Interviewer: An arginine on one of the target's helices stands out among the mostly uncharged residues around it. It belongs to a GspG C-terminal domain-containing protein from the type II secretion system of Oceanidesulfovibrio indonesiensis.

The target is: MMQSFVTKLLALGLSLGLIAGNAEDIERFYHEVTAQTLYVVSAMDMRNIGMMLDYEYVRTGRYPDKSRFEDWMRKTFKENQSRELALDVWGTPWEYSTSAKGKTFRLVSAGPDTLHGTDDDLVYTGP

The starting nanobody is: QVQLVESGGGLVQSGDSLRLSCTASGRIFGNNFMGWYRQAPGKRRELVADIVGGVFINYADSVKGRFTISRDNTKDTVYLQMNSLKPEDTAVYYCNAYIIKGGESYWGKGTQVTVSS

Co-folded model of the target and the binder:
Amino acid sequence: MMQSFVTKLLALGLSLGLIAGNAEDIERFYHEVTAQTLYVVSAMDMRNIGMMLDYEYVRTGRYPDKSRFEDWMRKTFKENQSRELALDVWGTPWEYSTSAKGKTFRLVSAGPDTLHGTDDDLVYTGP
Amino acid sequence: QVQLVESGGGLVQSGDSLRLSCTASGRIFGNNFMGWYRQAPGKRRELVADIVGGVFINYADSVKGRFTISRDNTKDTVYLQMNSLKPEDTAVYYCNAYIIKGGESYWGKGTQVTVSS
């Protein structure tokens, strides 16, 4: 009688502990998958922008100037995706620069913290 | 910190196949670009194929339908299966890994592929 009751209480406690532990693990896994997905999408966006920048370089001999970058992006990505590419996946404007002669470029996403110049910046350079 | 080792290059005849492999030594974080570039004599180095974030695949137009890039998900290894090789594919093939966080690029030493007619 007493042993059966104690056994049931232990089984309940173990079951609640497993559920609570699994819930925390599931939530951590969900956050990790979501973060990795956003990094993959950001990498894909930056690669697509970089490939179109390289095409412009092949066509004209130079990368677009920083002052023309937003207009260039709008013209190059005119479809619905071009509006989504005006910002990085975290909603922050790209940072874009070129060398003085337009022979190299640097494209920067501020990353998840939305602050440029921090450890989570994503950087894509060319040629 | 990261070293890339290519293998599988060689001399083949037009229409033959080759399989290149590249293994990264050291840890490469996720969300990296890993793939293949090539450089023929007197030409710029050009992208052949890469895998972005282990998922998204790009090919140069000149190799679409003939070359296939793949990755071993349990290792930092990428493969380039090159079918229907042409003399125009003759080049040094370089493995590249690009770490997008912070913007770091790593290159292998290259492997020669020569396709005779």
């Amino acid at each position: 009688m007493m042993q059966s009751f104690v056994t049931k209480l232990l089984a309940l406690g173990l079951s609640l502990g497993l559920i609570a532990g699994n819930a925390e693990d599931i939530e951590r896994f969900y956050h990790e998958v979501t973060a990795q997905t956003l990094y993959v999408v950001s990498a894909m966006d930056m690669r697509n922008i970089g490939m179109m920048l390289d095409y412009e370089y092949v066509r004209t001999g130079r990368y677009p100037d920083k002052s023309r970058f937003e207009d260039w992006m709008r013209k190059t990505f005119k479809e619905n995706q071009s509006r989504e590419l005006a910002l990085d996946v975290w909603g922050t404007p790209w940072e874009y620069s070129t060398s003085a002669k337009g022979k190299t470029f640097r494209l920067v996403s501020a990353g998840p913290d939305t602050l440029h110049g921090t450890d989570d910046d994503l950087v894509y350079t060319g040629p | 910190q990261v070293q890339l080792v290519e293998s599988g290059g060689g001399l083949v005849q037009s229409g033959d196949s080759l399989r290149l492999s590249c293994t990264a030594s050291g840890r490469i974080f996720g969300n990296n670009f890993m793939g293949w570039y090539r450089q023929a004599p007197g030409k710029r180095r050009e992208l052949v194929a890469d895998i972005v974030g282990g998922v998204f695949i790009n090919y140069a137009d000149s190799v679409k339908g003939r070359f296939t890039i793949s990755r071993d998900n349990t290792k930092d290894t990428v493969y380039l299966q090159m079918n229907s090789l042409k003399p125009e594919d003759t080049a040094v093939y370089y493995c590249n890994a690009y770490i997008i966080k912070g913007g770091e690029s790593y290159w292998g030493k290259g492997t020669q592929v020569t396709v005779s007619s």

How do they meet?

Designer: All structures and binding changes here are computed predictions, not observations. Numbering runs sequentially along each chain, with no antibody scheme. That arginine, the target's R47, forms a salt bridge with binder D50. The binder's CDR1 and CDR2 loops lie against the helical surface, while CDR3 hydrogen-bonds to the target's backbone around D121 to T125. Mutations are always in the binder, and each trial is compared with the reference, the best design so far.

Interviewer: Does G30R+N31Q+F56G give the target a stronger partner than the starting design?

Designer: Yes, a stronger one is predicted, and it becomes the reference. In CDR1, R30 reaches target V40, where glycine made no steady contact. Q31 gives up asparagine's hydrogen bond to target Q36 but lies against V40 as well as Y39. In CDR2, position 56 trades packing on target M44 for a backbone hydrogen bond to R47. This trial alone cannot divide the credit.

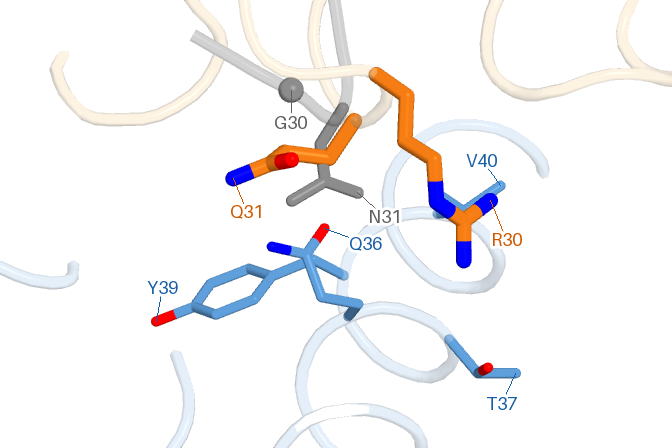
N31Q and G30R beside target Q36, Y39 and V40, with old side chains gray, new ones orange and target residues blue. Only one of the repeated predictions is pictured each time, with dashes for its possible hydrogen bonds; the description keeps to bonds found in a majority of the models.

Interviewer: How's binding affected by G56F?

Designer: Negatively, in the prediction. The restored ring touches target M2, V40 and M44, but the backbone hydrogen bond to R47 disappears. Glycine, with no side chain, probably lets the loop approach that arginine more closely, so G56 stays.

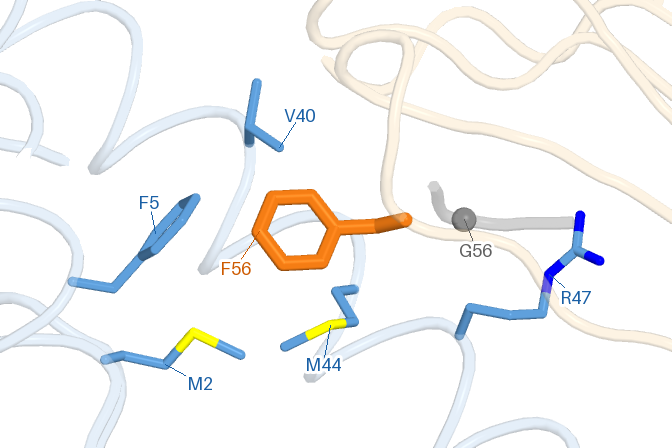
G56F with target M2, F5, V40, M44 and R47.

Interviewer: Which direction does binding move with I57Q?

Designer: Upward, the model says, so Q57 joins the reference. Both side chains only graze target R47, though binder V52 gains contact with target M44. The loop may settle differently, but the contacts offer no clear explanation.

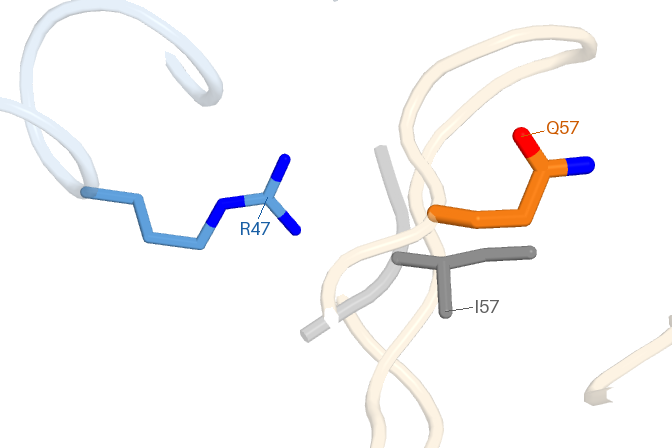
I57Q near target R47.

Interviewer: Does binding get worse or better with G56E+N58V?

Designer: Worse, by the prediction. Glutamate might seem a natural partner for target R47, yet E56 finds no steady contact and the backbone hydrogen bond is lost. V58 keeps asparagine's contact with target M51 but leaves R47. Binder V55 picks up target M44, which apparently does not compensate.

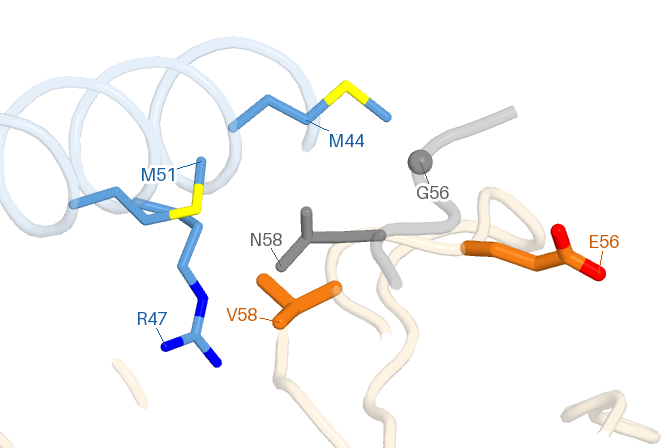
N58V and G56E with target M44, R47 and M51.

Interviewer: Is Q31L+Q57Y a stronger partner than the reference?

Designer: No, a far weaker one is predicted. L31 loses glutamine's hold on target Y39 and V40, Y57 makes no steady contact, and binder G56 no longer hydrogen-bonds to R47. Both loops seem to shift, and either mutation could be responsible.

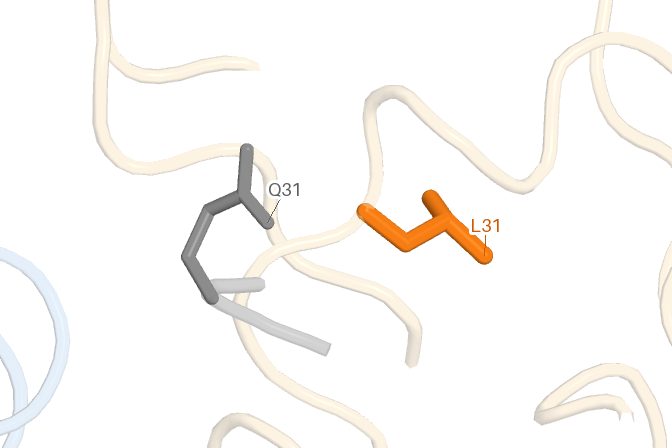
Q31L, with the old binder laid onto the new pose and no target residue close enough to draw.

Interviewer: What does Y98G do to binding?

Designer: It hurts predicted binding badly, and the model cannot place the binder reliably. This CDR3 tyrosine rests on target V123 and Y124 and hydrogen-bonds to the backbone of V123 and T125. Glycine offers neither ring nor hydroxyl, so it likely removes an anchor on the target's strand.

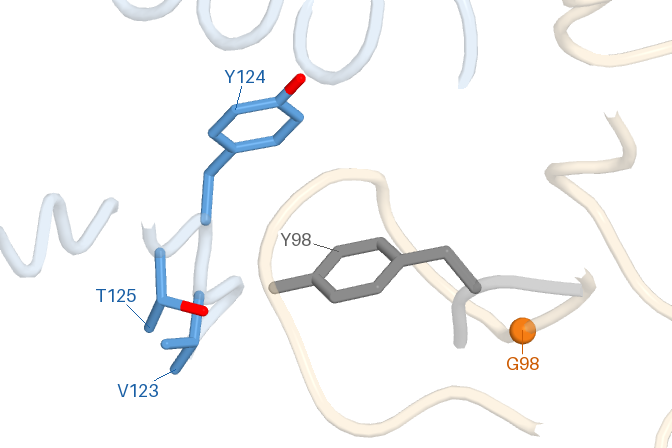
Y98G laid onto the earlier design's pose, beside target V123, Y124 and T125.

Interviewer: Which way does binding move with Q31N+G56F+N58I?

Designer: Sharply downward in the prediction, with no dependable pose to read new contacts from. The replaced residues supply Q31's packing on target Y39 and V40, G56's hydrogen bond to R47, and N58's contact with R47 and M51. Disturbing them together may leave too little grip on the helix.

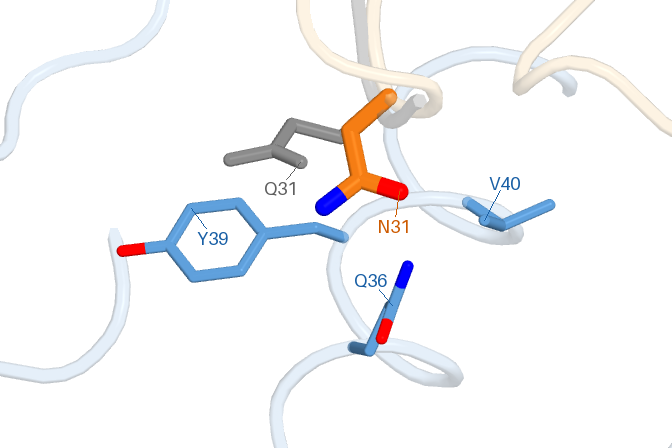
Q31N with target Q36, Y39 and V40.

Interviewer: Is binding worse or better with just Q31N+G56F?

Designer: Much worse, the model predicts, though it does find a pose. The shorter N31 keeps target Y39 but loses V40. F56 touches target F5, V40 and M44 in place of the R47 hydrogen bond, and binder V52 leaves M44. Again, the ring's extra contacts bring no rescue.

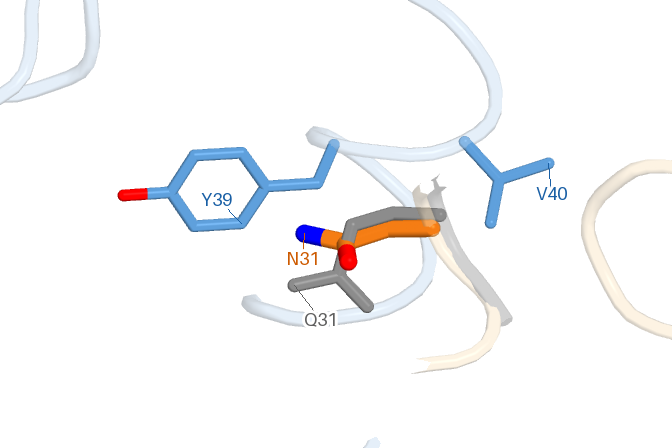
Q31N beside target Y39 and V40.

Interviewer: Does Q31A+G56W+I100D make a stronger partner?

Designer: No, the prediction is a far weaker one, with no trustworthy placement. Alanine shortens the side chain facing target Y39 and V40, and tryptophan adds bulk by R47. Aspartate puts a charge where isoleucine nestles among target A43, M46 and L122, a nonpolar setting where charge is usually costly. Any of these could contribute.

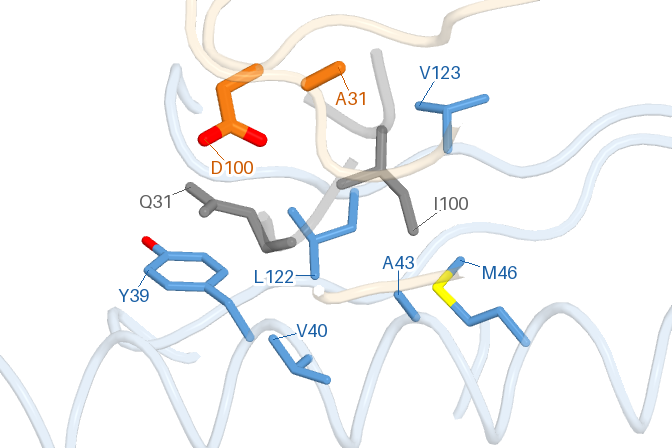
I100D and Q31A laid onto the earlier design's pose, with target Y39, V40, A43, M46, L122 and V123.

Interviewer: How's binding affected by Q31F+K101V?

Designer: Positively, in the model, and both mutations enter the reference. F31 spreads across target Q36, Y39 and V40, adding Q36 to what glutamine touched. V101 keeps lysine's contacts with target Y39 and D120 and adds L122, although binder I100 loses target M46. Better nonpolar packing around Y39 is a plausible reason.

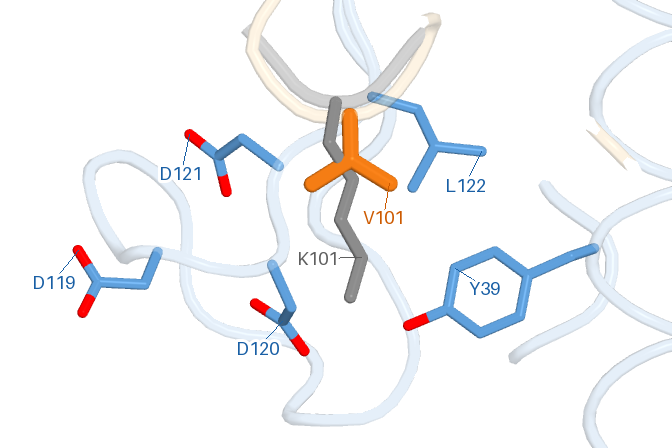
K101V with target Y39, D120 and L122.

Interviewer: Which direction does binding take with F31N+I99L?

Designer: Downward, by the prediction. N31 still meets target Y39 and V40 but no longer Q36. Neither isoleucine nor leucine at 99 makes steady contact, and binder I100 regains target M46. The missing ring is the likelier cause, though the pair cannot prove it.

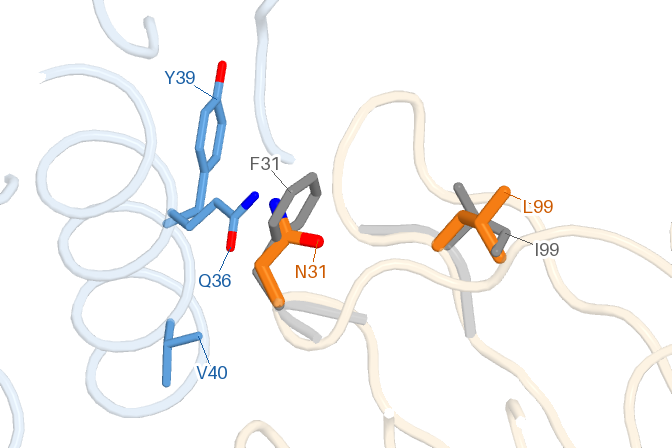
F31N and I99L, with target Q36, Y39 and V40.

Interviewer: Does binding get better or worse with D50Y+I100W?

Designer: Far worse is the prediction, and no convincing pose emerges. Tyrosine cannot replace D50's salt bridge to target R47. Tryptophan may be too large for I100's place against target A43 and L122, which could also upset its backbone pairing with V123. The effects cannot be separated here.

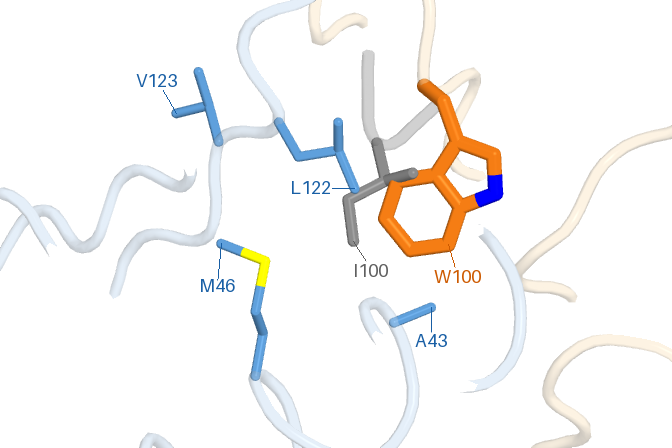
I100W laid onto the earlier design's pose, among target A43, M46, L122 and V123.

Interviewer: Does F31N alone give a stronger partner than the reference?

Designer: No, a weaker one is predicted. Of the ring's partners, target Q36, Y39 and V40, asparagine retains only Y39, and binder R30 loses V40 too. This isolates position 31 and suggests that the broad ring covers the helix better while steadying its neighbor.

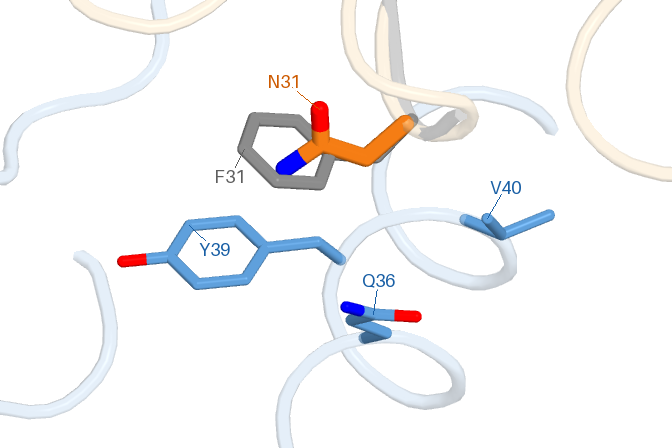
F31N facing target Q36, Y39 and V40.

Interviewer: How does G102I affect binding?

Designer: Very negatively in the prediction, leaving the pose uncertain. G102 makes a backbone-to-backbone hydrogen bond with target D121. Isoleucine has those backbone groups too, so the trouble is probably a branched side chain that crowds the site or disfavors the loop's shape.

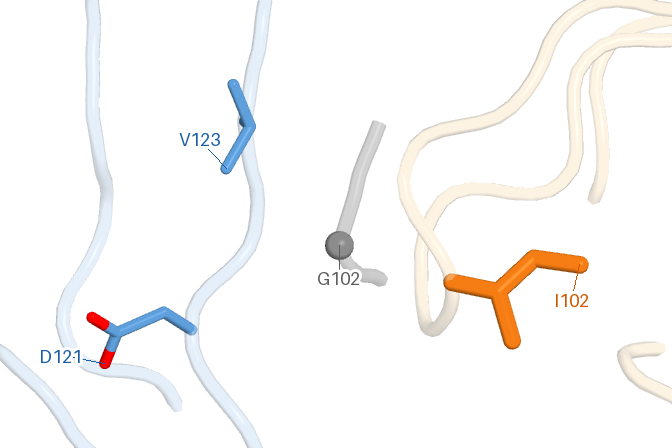
G102I laid onto the earlier design's pose, near target D121 and V123.

Interviewer: Which way does binding go with F31L+V101K?

Designer: Steeply downward, the model says. L31 touches target Q36 and Y39 but misses V40, which binder R30 also loses. K101 keeps target D120 and L122 but leaves Y39, and no salt bridge appears despite the nearby aspartates. Binder Y98 gains packing on target V123, yet the thinner coverage of the helix seems to matter more.

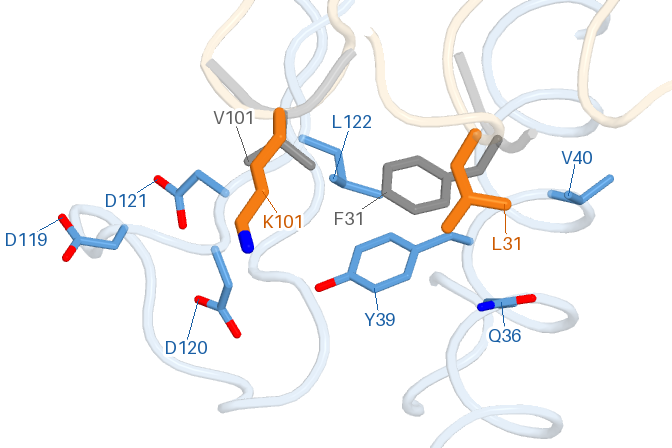
V101K and F31L with target Q36, Y39, V40, D120 and L122.

Interviewer: Is binding worse or better with D50N?

Designer: Far worse, according to the model, which finds no reliable pose. Asparagine is nearly aspartate's size but is neutral, so it cannot form the salt bridge with target R47. That points to the charge itself as what matters.

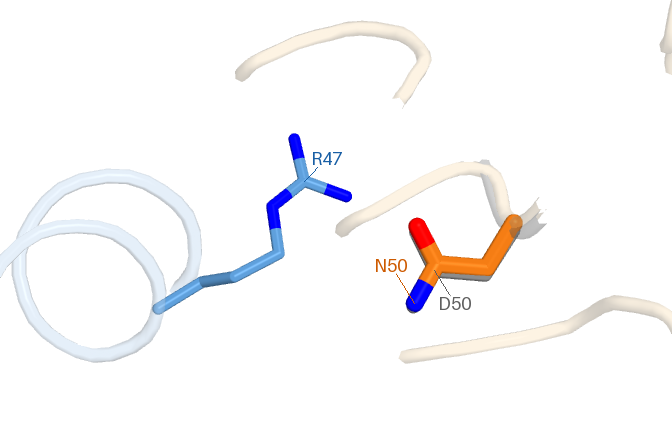
D50N laid onto the earlier design's pose, beside target R47.

Interviewer: Which design comes out best overall?

Designer: The one carrying G30R+N31F+F56G+I57Q+K101V. It is predicted to bind far better than the start, with moderate confidence in its interface.

Its sequence is: QVQLVESGGGLVQSGDSLRLSCTASGRIFRFNFMGWYRQAPGKRRELVADIVGGVGQNYADSVKGRFTISRDNTKDTVYLQMNSLKPEDTAVYYCNAYIIVGGESYWGKGTQVTVSS

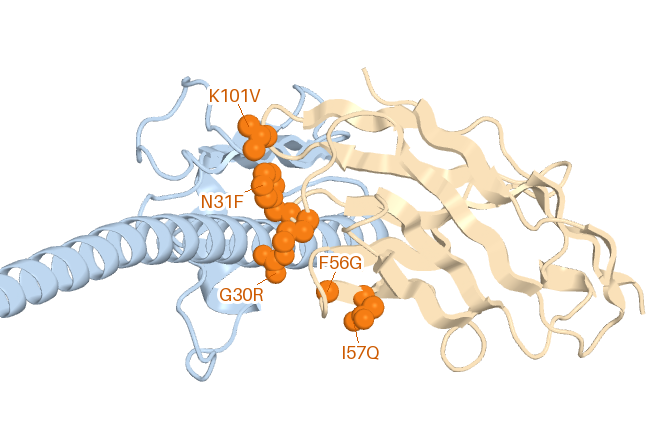
The whole final complex, with the target pale blue, the binder pale orange and side chains that differ from the start as orange spheres.

Interviewer: What does this target want from a binder?

Designer: Around target R47, the predictions favor a negative charge at binder 50 and glycine at 56, whose backbone can reach the arginine. They also favor glutamine over isoleucine at 57, for unclear reasons. Over target Q36, Y39 and V40, they favor phenylalanine at 31, with R30 and V101 as supporting contacts whose separate worth is untested.

Along target D121 to V123, they favor tyrosine at binder 98, glycine at 102 and the backbone pairing of CDR3. A medium-sized nonpolar residue appears to suit 100, though it changes only in combinations. The predictions argue against neutralizing D50, removing Y98's side chain, shrinking F31, or adding bulk at 56 or 102, even when that bulk touches more of the target.